The site considered here on chorismate mutase from Actinomycetes poses a mixed chemical problem. Its helices and loops place acidic side chains close to nonpolar ones and to arginines, so a binder must cover hydrophobic surface while accommodating charges that are costly to bury unpaired. The binder is a nanobody (VHH), numbered sequentially along its chain, as is the target. All structures and outcomes below are model predictions, and none has been tested experimentally.

Target sequence: MLALRGATQVASNDPHEIVRATTELLRELVTRNALDPADLISIWFTASPDLTAAYPARAAREMGFVDVPLMCASEIDVPGGSPRAVRVLIHTHSARPRAEAAHVYLHGAASLRPDLVTGAPAGSVEA

Starting nanobody: EVQLVESGGGVVQPGGSLRLSCVASRIIFRLSTMAWYRQTPGNQRDWLATILSNGLILYADSVKGRFTVSRDNAKNTVYLQMNSLRPEDTALYYCRDSRRDYWGQGTLVTVSS

This is the structural model for those sequences.
Amino acid sequence: MLALRGATQVASNDPHEIVRATTELLRELVTRNALDPADLISIWFTASPDLTAAYPARAAREMGFVDVPLMCASEIDVPGGSPRAVRVLIHTHSARPRAEAAHVYLHGAASLRPDLVTGAPAGSVEA
Amino acid sequence: EVQLVESGGGVVQPGGSLRLSCVASRIIFRLSTMAWYRQTPGNQRDWLATILSNGLILYADSVKGRFTVSRDNAKNTVYLQMNSLRPEDTALYYCRDSRRDYWGQGTLVTVSS
């Protein structure tokens, strides 16, 4: 079993933008980790408090990810938190070791994991 | 019970092309999620691509741009078109009904000069 994390950022609280950006994120997570979508166990979606126009889970349903349980939640509103963020946590059947997991941070969300950027020093990052 | 039969494997030179077929029986094929995998000796099966019943296709990065999946629901068949083949593509290729976790017997592809 493998756990995967990802995040993206949208330009506005718009239902089509939220679904489109989440679809892009899920495609990247599946392809970069070489996952058959049917092996996904569960997907948790979180959205920053400023995103209220759509459930990000709609992206997975529209992609046809059948039989995988989905959950959406609003993130706690910590001052200084990143705006317009959608985050995902995936659990999946996989033989890959944890060290080979390809976590995906798109658009503005890349700043959340500077340790994943070439040459960036290890340090504190927003989770 | 579901039966999956792969065919179309063989020996091909580097740079060549080959088309694999997988015929499924005893399923509602139009509603199925079908996938292609390959396996080299001593290694686990590698996922290559999945085609969902709604027609969405996802590819592993290792084969994107070289391999194409399609389905023909009238013939209960999923295809894998492999182009620009390399020696590292030599493997036993399997199709899978991913929702029901059924596998075919595999078809061997050998890429060598």
């Amino acid at each position: 079993m493998l756990a995967l994390r990802g995040a993206t950022q949208v330009a506005s609280n718009d239902p089509h933008e939220i679904v489109r950006a989440t679809t892009e994120l899920l495609r990247e997570l599946v392809t970069r980790n070489a996952l058959d979508p049917a092996d996904l166990i569960s997907i948790w979606f979180t959205a920053s408090p400023d995103l209220t126009a759509a459930y990000p889970a709609r992206a997975a349903r529209e992609m046809g990810f059948v039989d995988v349980p989905l959950m959406c939640a609003s993130e706690i509103d910590v001052p200084g938190g990143s705006p317009r963020a959608v985050r995902v946590l995936i659990h999946t059947h996989s033989a890959r070791p944890r060290a080979e997991a390809a976590h995906v941070y798109l658009h503005g969300a890349a700043s959340l994991r500077p340790d994943l950027v070439t040459g960036a020093p290890a340090g504190s990052v927003e989770a | 019970e579901v039966q999956l039969v792969e065919s179309g494997g063989g020996v091909v030179q580097p740079g060549g092309s080959l088309r694999l077929s997988c015929v499924a029986s005893r399923i509602i094929f139009r509603l199925s999620t079908m996938a292609w995998y390959r396996q080299t000796p001593g290694n686990q099966r590698d996922w290559l691509a999945t085609i969902l019943s709604n027609g969405l296709i996802l590819y592993a990065d290792s084969v994107k741009g070289r391999f194409t999946v399609s389905r023909d629901n009238a013939k209960n068949t999923v295809y894998l078109q492999m182009n620009s083949l390399r020696p590292e593509d030599t493997a036993l290729y399997y199709c899978r009904d991913s929702r029901r976790d059924y596998w075919g017997q595999g078809t061997l592809v050998t890429v060598s000069s």

In the starting complex, binder Y37, T50 and S98 hydrogen-bond to target D36. In CDR3, R96 forms salt bridges with target D36 and D39, and R99 with target D67. Framework W47 and the CDR2 leucines supply nonpolar contact. Each variant is made from, and compared with, the best design so far, called the incumbent. Replacements always refer to the binder.

## Variant 1: R99K

Following R99K in CDR3, the complex is predicted to be much less stable. The arginine lies against target V66 and pairs with D67, whereas the lysine meets target D36 and pairs with D39 in an altered pose. Positive charge alone appears insufficient, perhaps because lysine lacks the reach and broad hydrogen-bonding face of arginine.

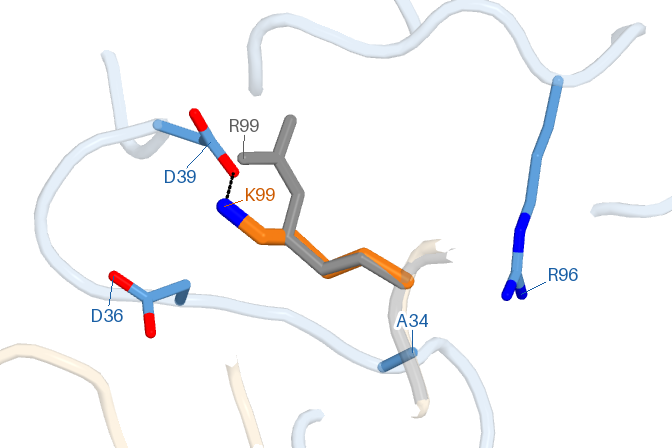
R99K near target A34, D36 and D39, with the old binder laid onto the new pose; in close-ups the old side chain is gray, the new one orange and target residues blue. Here and below, any dashes link polar atoms that lie close in one sampled model; only those that persist from model to model count as bonds in the text.

## Variant 2: R99A

R99A leaves the nanobody a far weaker binder in the model. Alanine only grazes target D67, giving up both the salt bridge and the contact with target V66. A methyl group presumably cannot replace either the charged tip or the long stem of arginine.

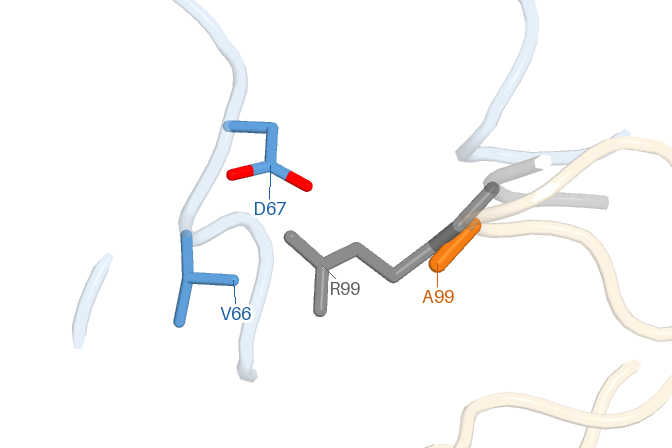
R99A with target V66 and D67.

## Variant 3: L52M, L56F, L58F

Together, the CDR2 replacements L52M, L56F and L58F are likely beneficial for binding, and the variant becomes the incumbent. M52 extends the leucine's contact with target F65 to P37 and G64. F56 keeps target M63 and adds R27, while F58 keeps target P37 and F65 and exchanges R27 for V30 and M63.

Elsewhere, binder W47 reaches target P37 and the backbone of binder I57 hydrogen-bonds to target R27, although binder N54 loses its bond to the target M63 backbone. Aromatic rings and a flexible methionine plausibly cover this nonpolar patch more fully, but no single replacement can be credited.

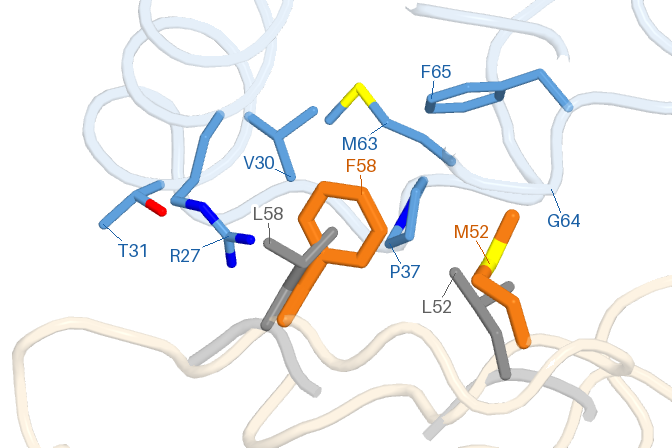
L58F and L52M with target R27, V30, P37, M63 and F65.

## Variant 4: T33S, Y59L, S98V

The calculations indicate that combining T33S in CDR1, Y59L in CDR2 and S98V in CDR3 disfavors complex formation. Position 33 loses its faint contact with target A38, and position 59 still only brushes target T31. V98 rests against target A38 but has no hydroxyl to offer D36, and binder R99 loses its salt bridge to target D67. These polar losses may account for the decline.

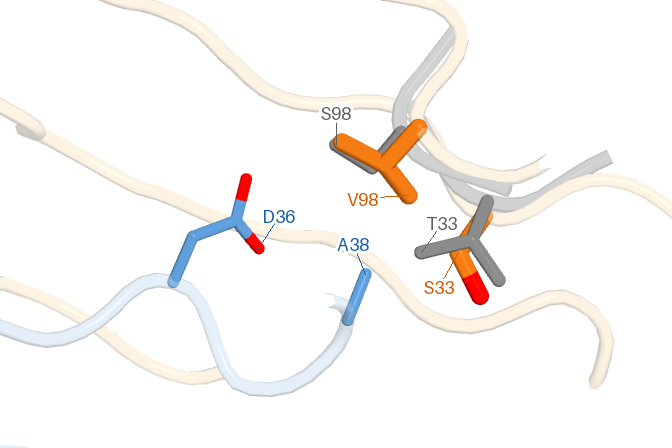
S98V and T33S with target D36 and A38.

## Variant 5: N54V, R96M, S98L

With N54V in CDR2 and R96M and S98L in CDR3, the variant is expected to bind much more weakly than the incumbent. No reliable pose emerges. In the incumbent, N54 hydrogen-bonds to the target E62 backbone, while R96 and S98 engage target D36, and R96 also D39. The nonpolar substitutes can make none of these bonds.

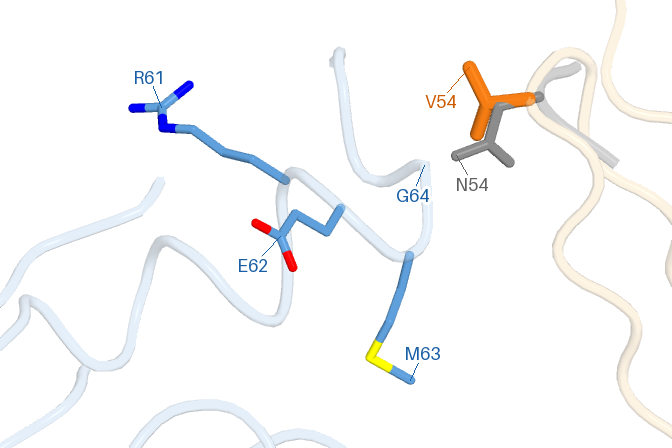
N54V near target E62 and M63, with the variant laid onto the earlier design's pose.

## Variant 6: A35L, T50K, R96S

Following A35L in CDR1, T50K in CDR2 and R96S in CDR3, the computed complex is far less stable. The model cannot place this binder with confidence. All the original residues meet target D36: A35 marginally, T50 by a hydrogen bond and R96 by a salt bridge. Longer side chains at 35 and 50 may crowd the aspartate, and the new lysine does not rescue a design lacking the arginine.

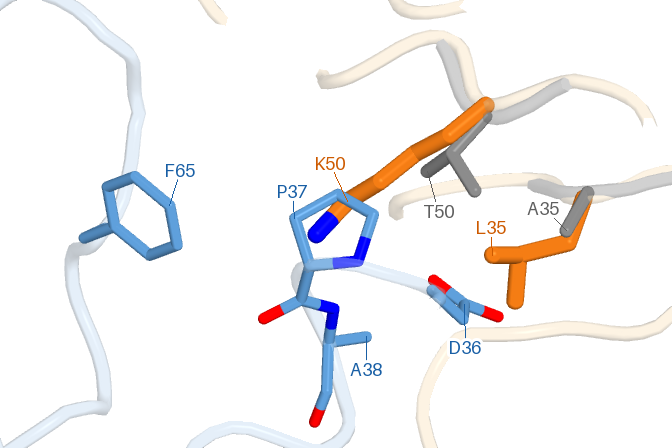
T50K and A35L near target D36 and P37, with the variant laid onto the earlier design's pose.

## Variant 7: F56Y, S98H, R99Q

F56Y in CDR2, with S98H and R99Q in CDR3, yields a much weaker predicted binder. Y56 keeps target M63 and hydrogen-bonds to R27, but the pose changes. H98 contacts target T31 and A34 instead of bonding to D36, and Q99 leaves target D67 for D36 and a hydrogen bond to D39. The new bonds apparently do not make up for the original CDR3 arrangement.

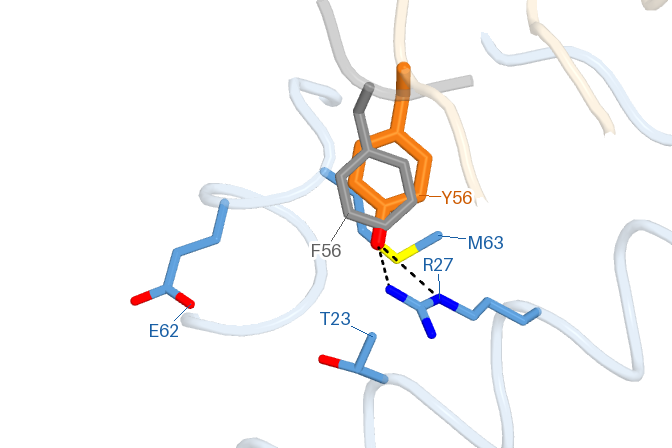
F56Y with target T23, R27, E62 and M63.

## Variant 8: F58S, Y59W, R96Y

The combination of F58S and Y59W in CDR2 with R96Y in CDR3 is likely very detrimental to binding. The binder's placement is uncertain. Serine removes the ring that covers target V30, P37, M63 and F65, and Y96 cannot form salt bridges with target D36 and D39. Either loss could outweigh the change at position 59, which scarcely meets target T31 in the incumbent.

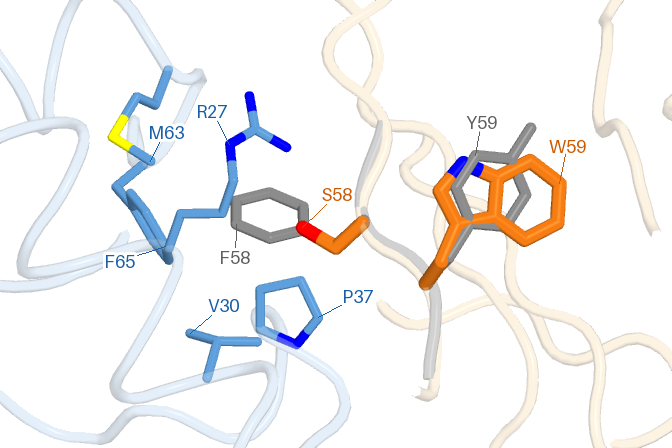
F58S and Y59W near target V30, P37, M63 and F65, with the variant laid onto the earlier design's pose.

## Variant 9: S98Y

The calculations indicate that S98Y in CDR3 strongly disfavors complex formation. Tyrosine lies against target A38 and drops the serine's hydrogen bond to D36. Both residues carry a hydroxyl, but the ring probably holds it too far from the backbone to serve the same aspartate.

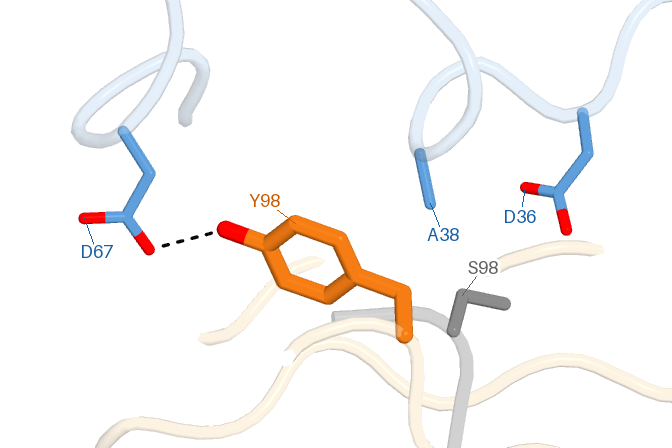
S98Y with target D36, A38 and D67.

## Variant 10: T50L, F58Y, R99N

Carrying T50L and F58Y in CDR2 and R99N in CDR3, this variant is predicted to bind far more weakly than the incumbent. Its pose is too uncertain to assign contacts. Leucine lacks the threonine hydroxyl that bonds to target D36, tyrosine adds a polar group to a ring in nonpolar surroundings, and asparagine has no charge for target D67. Their contributions cannot be separated.

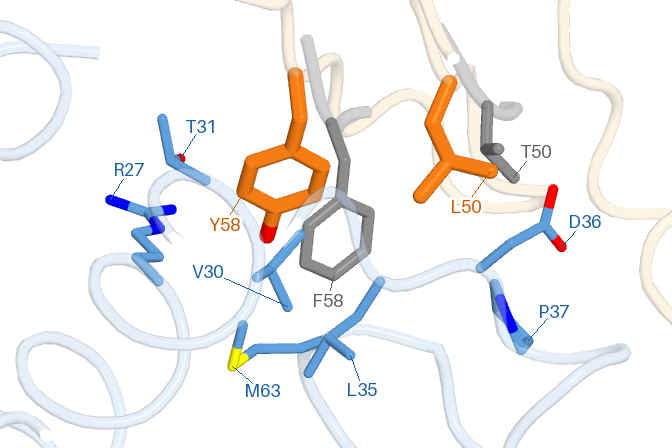
F58Y and T50L with target V30, D36, P37 and M63.

## Variant 11: Y59E, S98V, R99E

Following Y59E in CDR2 and S98V and R99E in CDR3, the modelled complex is much less stable. No well-defined binding mode is found. Valine removes a hydrogen-bond donor to target D36, and E99 puts negative charge where arginine pairs with target D67. Repulsion is a plausible factor, while the effect of another acid at position 59, beside target T31, is unresolved.

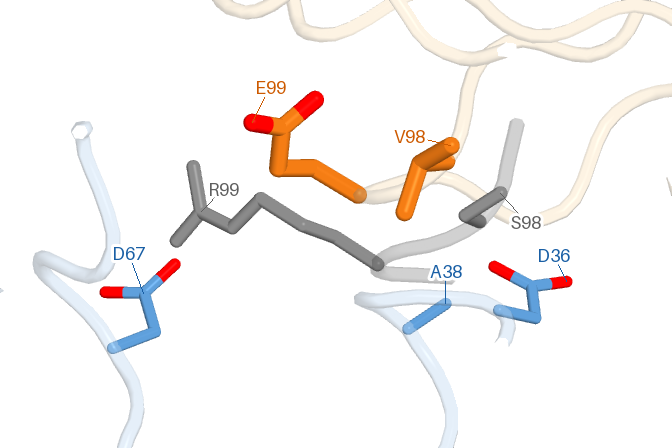
S98V and R99E with target D36, A38 and D67.

## Variant 12: R96S

R96S alone leaves the nanobody a far weaker binder by prediction. The model settles on no dependable pose. Serine is too short and lacks the charge to bridge target D36 and D39 from this CDR3 position. This replacement is therefore enough to produce a decline like that of variant 6.

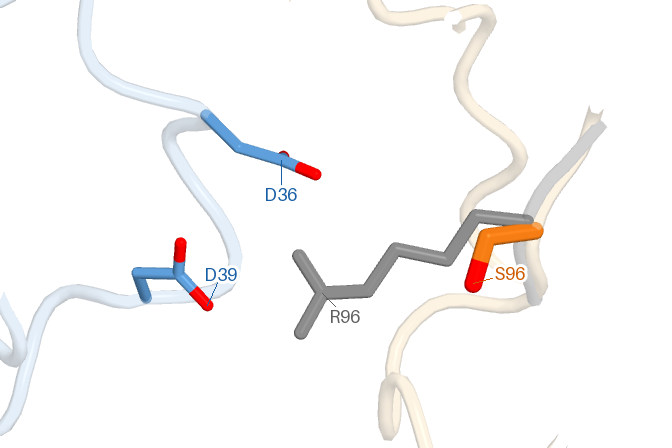
R96S near target D36 and D39, with the variant laid onto the earlier design's pose.

## Variant 13: T33I

T33I in CDR1 is likely beneficial for binding, and it joins the CDR2 replacements in the new incumbent. Threonine only skims target A38, whereas isoleucine lightly meets A38, G64 and V66. A somewhat larger, nonpolar side chain may suit this edge of the site, although such faint contacts explain the gain only in part.

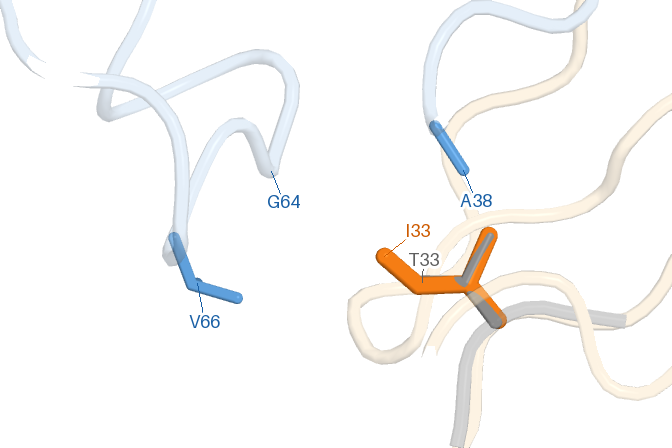
T33I with target A38, G64 and V66.

## Variant 14: F56W, F58W, R96K

The calculations indicate that F56W and F58W in CDR2, with R96K in CDR3, strongly disfavor complex formation. W56 keeps target T23 and M63 but loses R27. W58 adds target L26 to the phenylalanine's contacts, which in this incumbent include R27. K96 forms neither of the arginine's salt bridges and only just reaches target D39.

Binder M52 also loses target P37, and the hydrogen bonds from binder I57 to target R27 and from binder S98 to target D36 disappear. Oversized rings, the lysine, or both may be responsible.

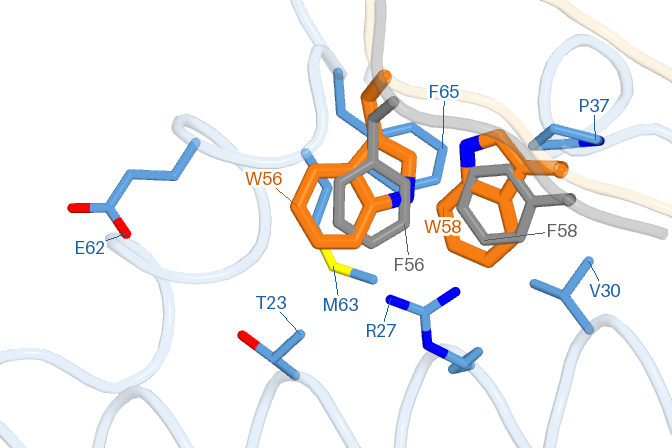
F58W and F56W with target T23, R27, V30, P37, M63 and F65.

## Variant 15: Y59I, S98M, R99T

With Y59I in CDR2 and S98M and R99T in CDR3, the variant is expected to bind much more weakly than the incumbent. Position 59 remains marginal to target T31. M98 touches target D36 and A38 without the serine's hydrogen bond, and T99 leaves target D67 and finds no lasting partner. Binder R96 also loses its salt bridge to target D39, suggesting that the CDR3 contacts depend on one another.

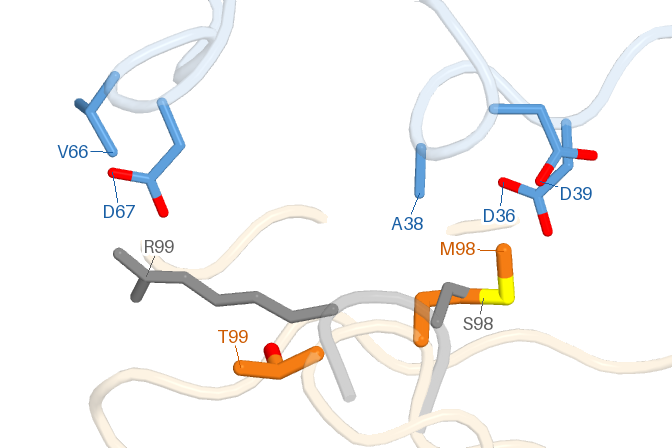
S98M and R99T with target D36, A38, D39 and D67.

## Variant 16: R96N

Following R96N in CDR3, the complex is predicted to be far less stable. The binder has no trustworthy placement. Asparagine can donate hydrogen bonds, but it is short and neutral, so polarity alone seems inadequate to replace the salt bridges to target D36 and D39.

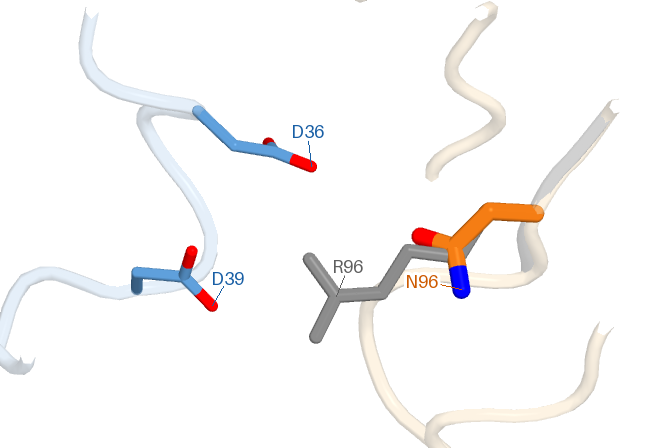
R96N near target D36 and D39, with the variant laid onto the earlier design's pose.

## Variant 17: I33Y, F58V, R99Y

I33Y in CDR1, F58V in CDR2 and R99Y in CDR3 give a much weaker binder in the model. Y33 makes firmer contact than isoleucine with target A38 and V66 and hydrogen-bonds to the backbone of G64 and V66. However, V58 retains only target V30 and P37, losing R27, M63 and F65, and Y99 touches target D67 without a salt bridge. These losses may mask any benefit at position 33.

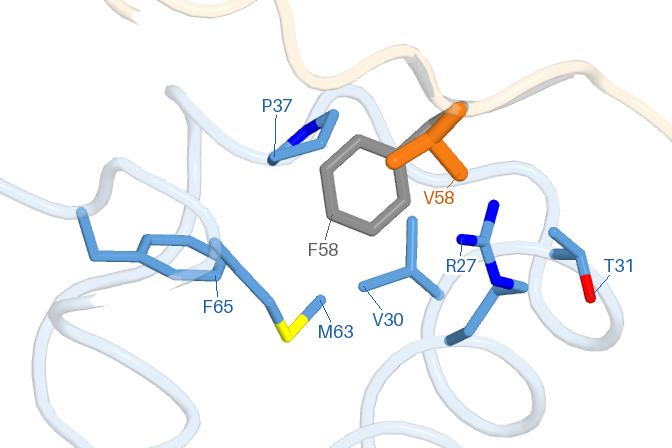
F58V with target R27, V30, P37, M63 and F65.

## Variant 18: S98Q

S98Q in CDR3 is likely highly detrimental to binding. Glutamine preserves the hydrogen bond to target D36 and adds contact with A38, so the contacts do not explain the result. Every replacement tried here is larger than serine, which suggests that compactness matters as well as the bond.

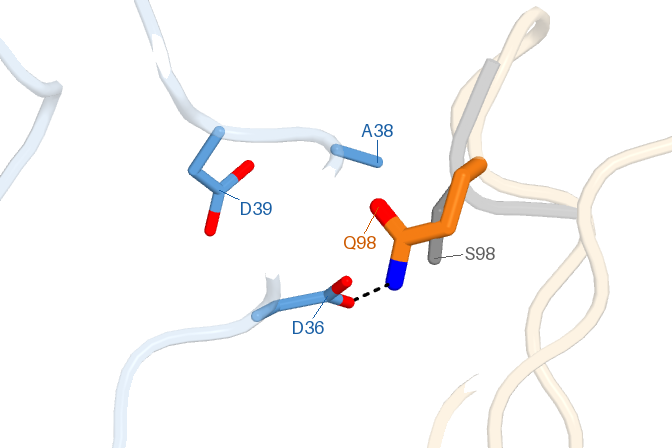
S98Q with target D36, A38 and D39.

## Variant 19: R96E

The calculations indicate that R96E in CDR3 strongly disfavors complex formation. No credible pose is obtained. Glutamate removes the salt bridges to target D36 and D39 and would be expected to repel both. Since neutral serine and asparagine also fare badly, losing the arginine may be explanation enough.

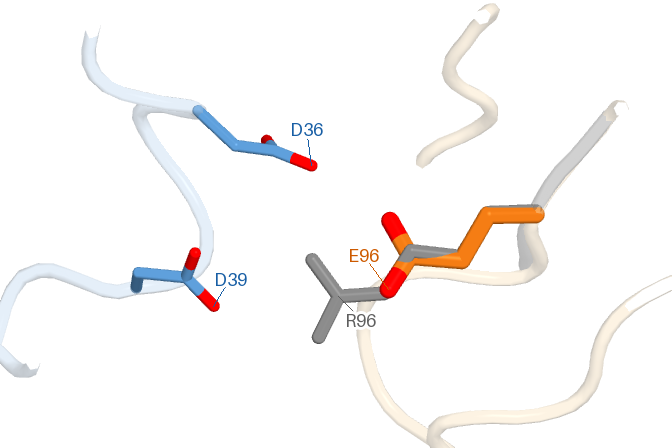
R96E near target D36 and D39, with the variant laid onto the earlier design's pose.

## The final design and its interface

The best design is variant 13, which carries T33I, L52M, L56F and L58F. It is predicted to bind far better than the starting nanobody, and its interface is modelled with confidence.

Final nanobody: EVQLVESGGGVVQPGGSLRLSCVASRIIFRLSIMAWYRQTPGNQRDWLATIMSNGFIFYADSVKGRFTVSRDNAKNTVYLQMNSLRPEDTALYYCRDSRRDYWGQGTLVTVSS

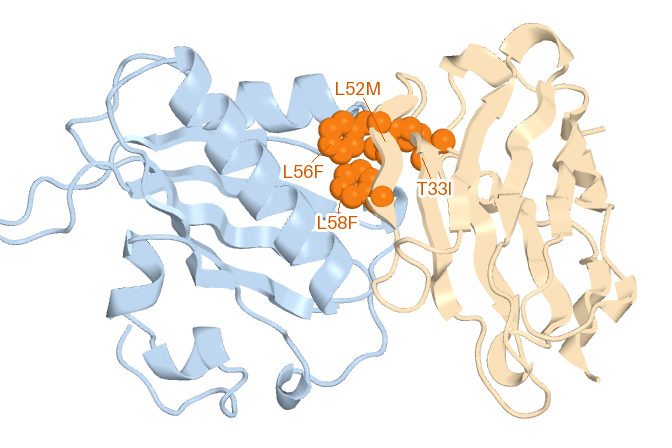
The whole final complex, with the target pale blue, the binder pale orange and side chains that differ from the start as orange spheres.

The predictions favor a binder that meets the target's aspartates with precisely placed partners. These are arginine at 96 for target D36 and D39, arginine at 99 for target D67, and a compact serine at 98 for target D36. Binder Y37 and T50 also hydrogen-bond to that aspartate, although neither is tested alone.

Over the neighboring patch, the predictions favor substantial nonpolar side chains. Binder M52, F56 and F58 together cover target T23, R27, V30, P37, M63, G64 and F65, with framework W47 against target A34 through P37. Binder N54 and I57 add hydrogen bonds to the target E62 backbone and R27, respectively, and isoleucine is preferred to threonine at binder position 33.

The clearest changes to avoid, by these predictions, are removing either arginine, even for lysine at 99, and enlarging position 98. Variants that shrink F58 or place tryptophans at 56 and 58 also fare poorly, though always alongside the loss of an arginine. In no variant does added contact elsewhere compensate for disrupting the partners of the target's aspartates.